# A nanobody against a Lactobacillus rhodanese domain-containing protein

A phenylalanine projecting from a helix is the landmark of this site on the target, a rhodanese domain-containing protein from Lactobacillus. The binder is a 119-residue nanobody. Every complex described here is a model, and every binding outcome is a prediction drawn from those models.

Target sequence: MHKISTKTLKKILLDNPNIHLIDVRTPIEFAFGHVPESINFPVEEINQFNFPKDDKYYFICHAGSRAKHACNQLQKRGYTNITHVTDGFSSWNGEVESGF

Starting binder: EVQLVESGGGLVQPGGSLRLSCAASGFTDDDYIDSWVRQAPGKGLEWVSYISQDSGTTNYADSVKGRFTISRDNSKNTLYLQMNSLRAEDTASYYCARLIDGKTPSVVWGQGTLVTVSS

Numbering is sequential along each chain and follows no antibody scheme. Target residues are called out as such, and all others belong to the binder.

The phenylalanine, target F32, initially sits among binder V37, A97, L99, V107 and W109. CDR3 also reaches target I28, H62 and R66, while CDR2 lies along the loop around target F89 to G94. Each mutant is made from, and compared with, the best design so far, called the baseline.

## Mutant 1: S52N

S52 in CDR2 grazes target S90. Asparagine here is predicted to impair binding. The model finds no reliable pose, and the original contact is too light to explain why.

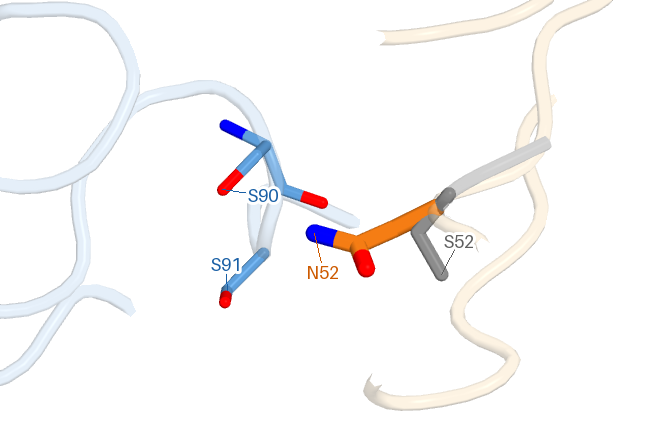
S52N near target S90 and S91, with the old side chain gray, the new one orange and target residues blue. The close-ups each come from a single predicted structure, whose polar contacts are dashed; some don't hold up in repeat predictions, and the text doesn't count them.

## Mutant 2: S106E

S106 in CDR3 has no stable contact with the target. Glutamate is a predicted loss, with no dependable pose. One possibility is that it adds negative charge to a loop whose D101 already lies near target E29.

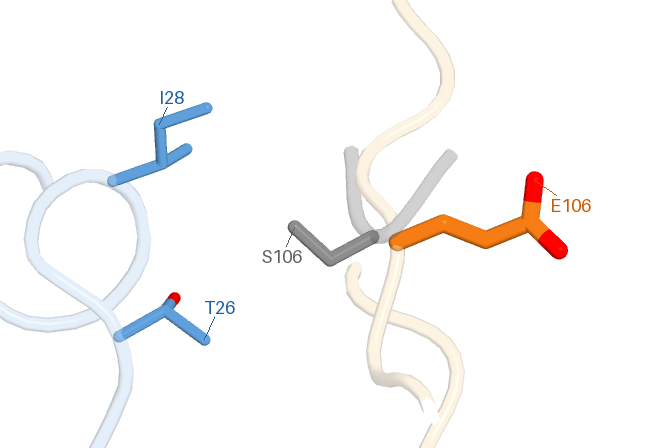
S106E with target T26 and I28.

## Mutant 3: I33L+S35D+S52I

In CDR1, I33 rests against target H62, F89 and S90, and S35 brushes target F32. S52 lightly touches target S90. Computed binding goes down sharply, and the pose becomes uncertain. A carboxylate beside the phenylalanine could be costly, but the mutations cannot be separated.

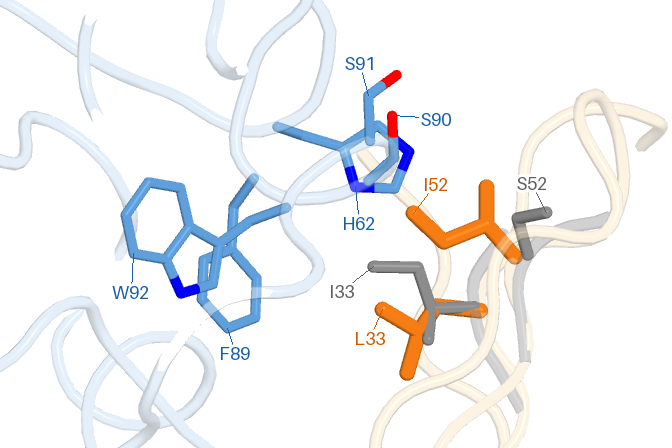
I33L and S52I overlaid on the baseline pose, with target H62 and F89 to W92.

## Mutant 4: D31N

D31 in CDR1 makes only glancing contact with target H62. Its neutral counterpart is expected to give a weaker binder. No convincing pose emerges, and such a faint contact does little to account for the loss.

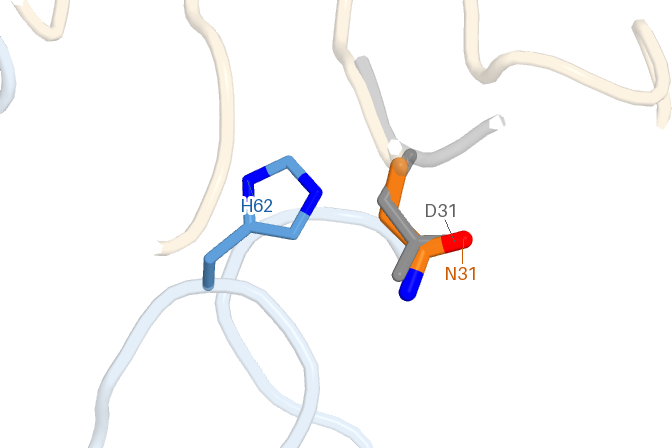
D31N beside target H62.

## Mutant 5: D101W

D101 in CDR3 lies against target H62 and forms a salt bridge with target R66, but is also close to the like-charged target E29. Tryptophan is predicted to be advantageous, and D101W becomes the baseline.

W101 keeps the H62 contact, and both packs against and hydrogen-bonds to target E29. Removing repulsion and adding contact surface probably outweigh the lost salt bridge. The pose shifts: I33 and S35 settle against target F32, and D31 hydrogen-bonds to target H62. I33 leaves target H62 and S90, and W47 leaves target V96.

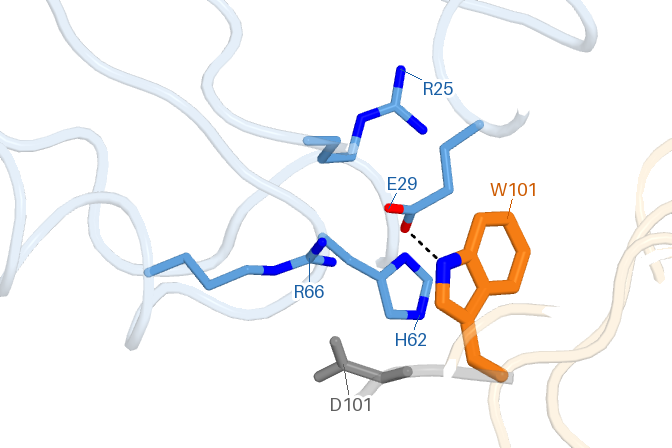
D101W among target R25, E29, H62 and R66.

## Mutant 6: D31M+N59L+A97P

D31 now hydrogen-bonds to target H62, N59 in CDR2 bonds to the backbone of target V96, and A97 in CDR3 touches target F32. The combination is predicted to be very damaging and yields no reliable pose. Methionine and leucine cannot reproduce those hydrogen bonds, and proline may distort the base of CDR3.

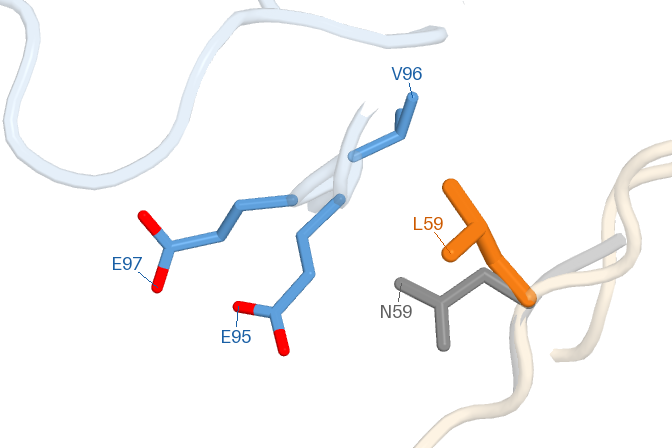
N59L overlaid on the baseline pose, with target E95, V96 and E97.

## Mutant 7: D31W+S35W+A97S

D31 bonds to target H62, while the small S35 and A97 both border target F32. The result is a large predicted loss, with no settled pose. Tryptophan at 35 may crowd the space the phenylalanine occupies, though either other mutation could contribute.

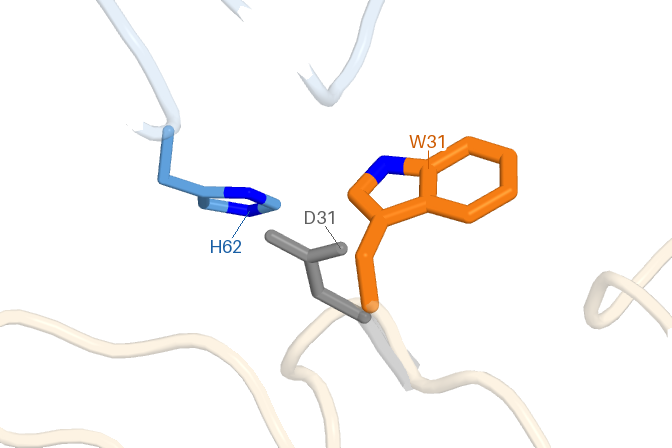
D31W overlaid on the baseline pose, with target H62.

## Mutant 8: S106E

S106 still has no steady partner in the D101W baseline. This time glutamate is predicted to be tolerated, with no real change, and is not kept. E106 makes no lasting contact either. The contrast with mutant 2 fits the idea that its charge costs less once D101 is gone.

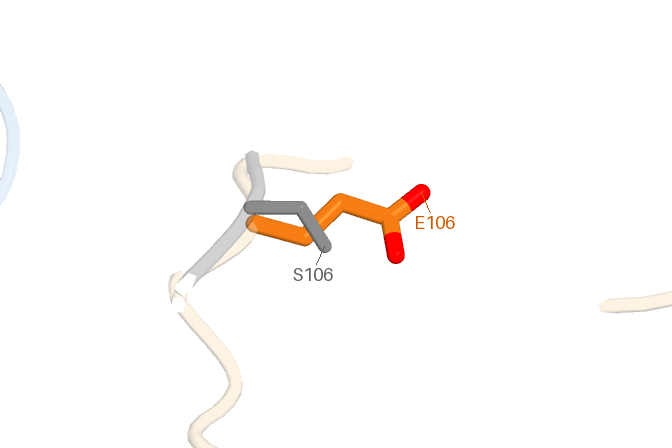
S106E, with no target residue close enough to draw.

## Mutant 9: L99I

L99 in CDR3 leans on target E29. Its isomer is predicted to impair binding severely. I99 contacts target F32 instead, and the pose moves: W47 gains contacts with target F32 and V96, while I33 loses target F32 and N59 loses its bond to target V96. Branching closer to the backbone may fit poorly among these particular neighbours.

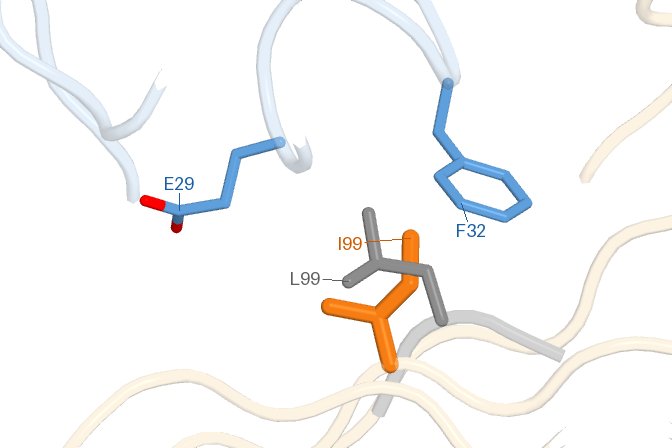
L99I with target E29 and F32.

## Mutant 10: Y50F+L99I+V107L

Y50 in CDR2 touches target V96, L99 touches target E29, and V107 in CDR3 covers target I28 and F32. This is expected to be a much weaker binder, and the model cannot place it with confidence. L99I is already costly on this baseline, so little can be said about the other two.

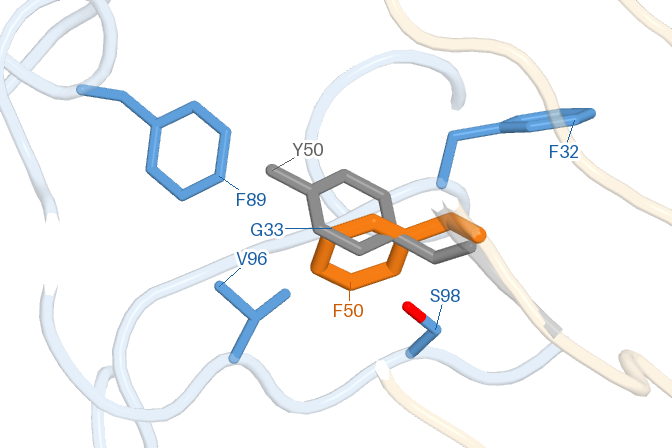
Y50F overlaid on the baseline pose, with target F32, G33, F89, V96 and S98.

## Mutant 11: Y50R+W101I+S106E

Y50 rests on target V96, W101 engages target E29 and H62, and S106 has no regular contact. Computed binding goes up, and all three mutations enter the baseline.

R50 packs on target F89 and hydrogen-bonds to the backbone of target F89 and W92, a natural job for a long hydrogen-bond donor. I101 keeps the packing on target E29 and H62 without the hydrogen bond. E106 now bonds to target T26 and lies against it and target I28, despite being near target E29.

The pose shifts too. I33 returns from target F32 to H62, W47 regains target V96, N59 switches its backbone bond from target V96 to G94, and D31 loses its bond to target H62. New anchors on both sides of the site may explain the gain, but no single mutation can be credited.

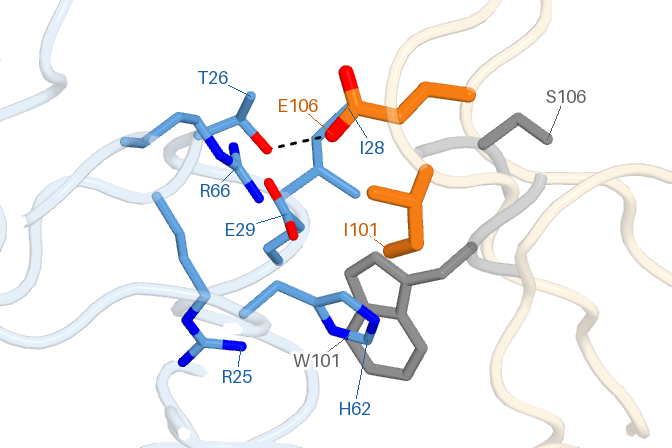
W101I and S106E with target R25, T26, I28, E29, H62 and R66.

## Mutant 12: R50K+I101R

R50 bonds to the backbone of target F89 and W92, and I101 sits against target E29 and H62. Together the substitutions are predicted to be highly damaging, leaving no trustworthy pose. Lysine may not reproduce arginine's spread of hydrogen bonds, and R101 would bring positive charge toward target R66.

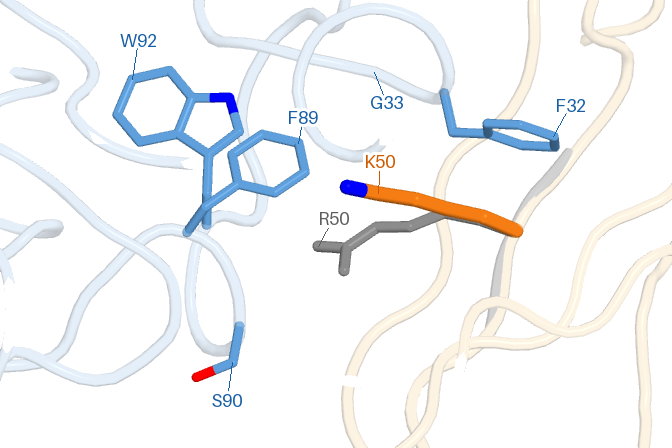
R50K overlaid on the baseline pose, with target F32, G33, F89, S90 and W92.

## Mutant 13: T57M+E106H+V107M

T57 in CDR2 skims target S90 to W92, E106 bonds to target T26, and V107 touches target F32. Computed binding drops steeply and the pose is unresolved. Losing the glutamate's bond or lengthening the side chain beside the phenylalanine could each be responsible.

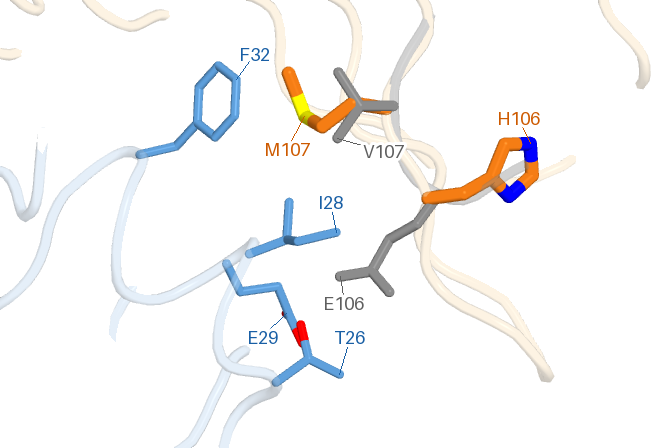
E106H and V107M overlaid on the baseline pose, with target T26, I28, E29 and F32.

## Mutant 14: I101D+E106F

I101 contacts target E29 and H62, while E106 contacts target T26 and I28. The pair brings a large predicted loss and no credible pose. Aspartate presumably restores the repulsion with target E29, and phenylalanine cannot make the hydrogen bond to target T26.

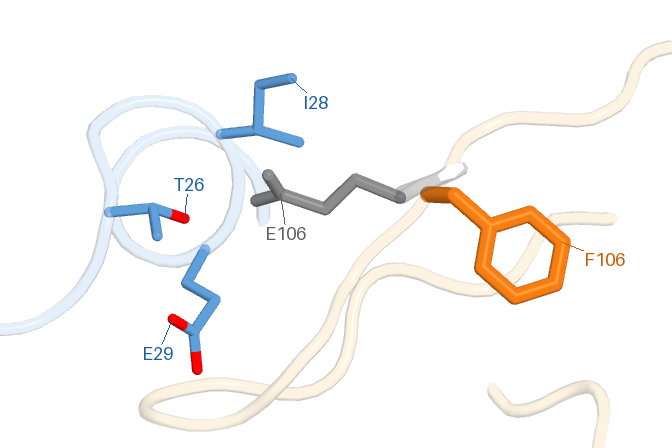
E106F overlaid on the baseline pose, with target T26, I28 and E29.

## Mutant 15: I33D+L99I

I33 lies against target H62, and L99 against target E29 and F32. This pair is predicted to improve binding and is carried forward.

D33 only brushes target H62, and I99 keeps just the contact with target F32. R50 trades its backbone bonds to target F89 and W92 for packing and a backbone bond at target S90. These contacts do not clearly explain the gain. Given mutant 9, the effect of L99I appears to depend on its surroundings, perhaps including residues 33 and 101.

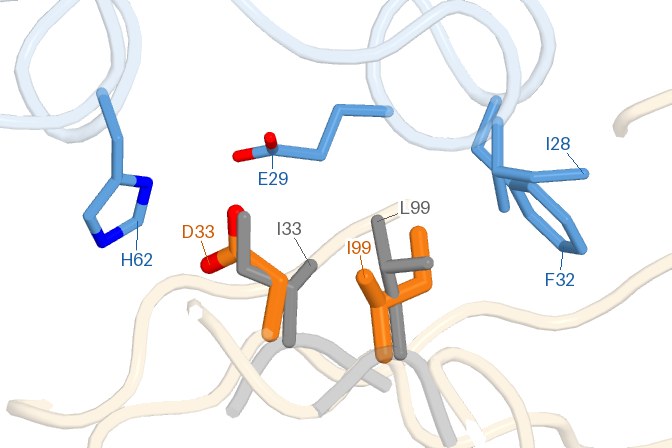
L99I and I33D with target I28, E29, F32 and H62.

## Mutant 16: D54N

D54 in CDR2 has no consistent target contact. Asparagine leaves computed binding about level and is not adopted. N54 and S52 form hydrogen bonds to target S90, and D31 engages target H62, but R50 loses its hold on target S90. The exchanges seem to cancel.

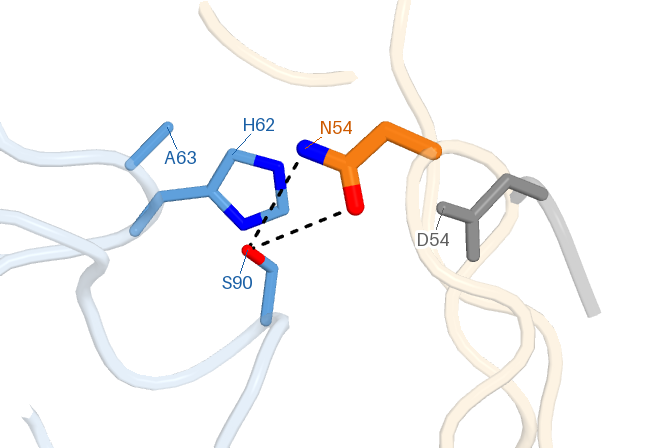
D54N with target H62, A63 and S90.

## Mutant 17: R50Q+V107D

R50 contacts target F89 and S90, and V107 covers target I28 and F32. The mutant is expected to be a far weaker binder, with no reliable pose. Glutamine shortens the reach to the loop, and aspartate puts a charge against a hydrophobic patch, so both are plausible causes.

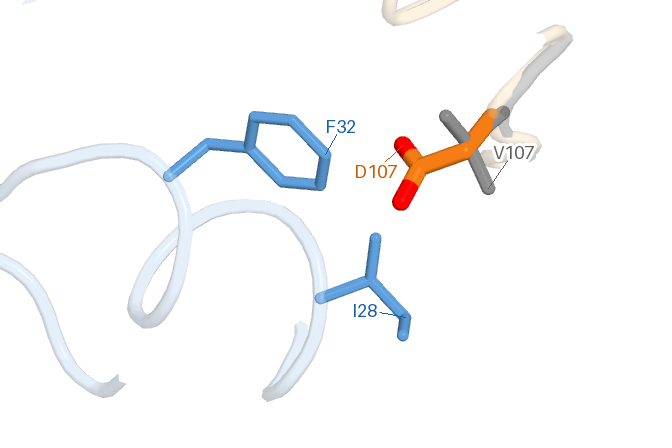
V107D overlaid on the baseline pose, with target I28 and F32.

## Mutant 18: S55G

S55 in CDR2 makes no steady contact. Glycine is predicted to be tolerated without benefit, so the baseline stands. G55 also stays clear of the target, which probably explains the indifference.

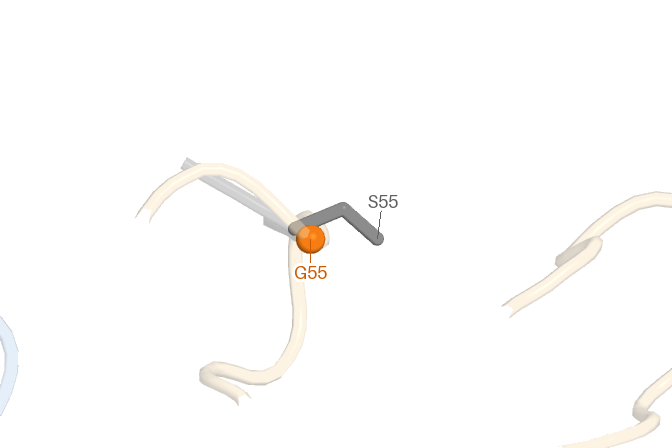
S55G, with no target residue within drawing range.

## Mutant 19: R50K+S52G+E106D

R50 bonds to the backbone of target S90, S52 grazes that residue, and E106 bonds to target T26. Computed binding goes down markedly.

K50 retains only packing on target F89, G52 has no steady contact, and D106 just reaches target I28. T57 also loses target N93, and framework K65 loses its salt bridge with target E95. Although the charges are unchanged, the shorter side chains seem unable to reach their hydrogen-bond partners.

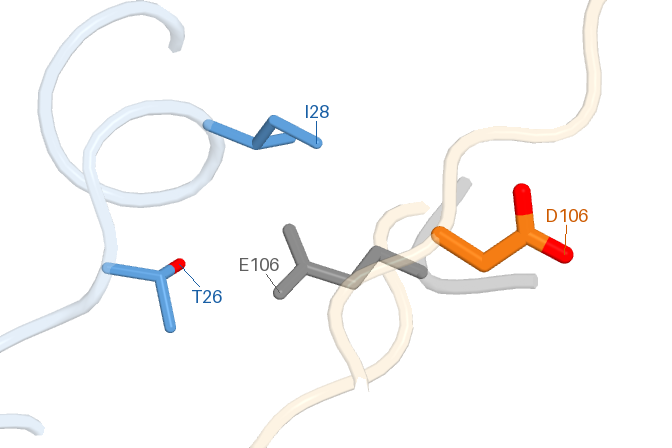
E106D with target T26 and I28.

## The best design

Mutant 15 is the best overall, differing from the start by I33D+Y50R+L99I+D101I+S106E. It is predicted to be a much stronger binder, and its interface is modelled with confidence.

Final binder: EVQLVESGGGLVQPGGSLRLSCAASGFTDDDYDDSWVRQAPGKGLEWVSRISQDSGTTNYADSVKGRFTISRDNSKNTLYLQMNSLRAEDTASYYCARIIIGKTPEVVWGQGTLVTVSS

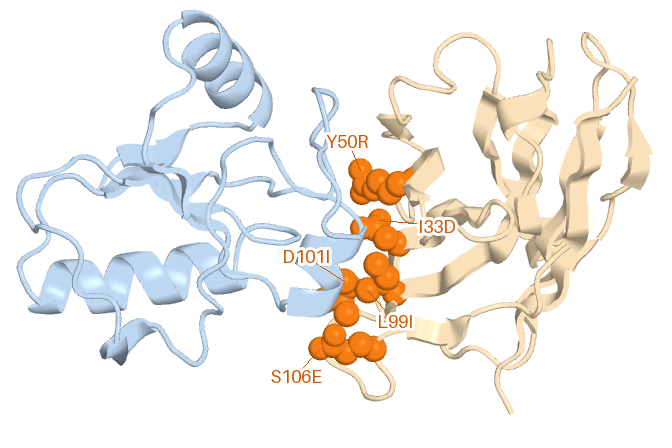
The final complex, with the target pale blue, the binder pale orange and the side chains changed from the start as orange spheres.

## What the target wants

The predictions favor a largely nonpolar cradle for target F32, built from small S35 and A97 together with V37, I99, V107 and W109. Framework V37, L45 and W47 also cover target F100. Beside target E29 and H62, position 101 fares best with an uncharged side chain that packs, such as isoleucine or tryptophan.

At the edges, the predictions favor long polar side chains: arginine at 50 for the backbone around target S90 and, once D101 is replaced, glutamate at 106 for target T26. N59 adds backbone bonds to target W92 and G94, and K65 pairs with target E95. Positions 54 and 55 accept the substitutions tried.

The models argue against charge at 101, added bulk or charge around target F32, and shorter replacements for R50 or E106, although most of this evidence comes from combined mutations. L99I and S106E show that a mutation's predicted value can reverse or vanish as its neighbours change.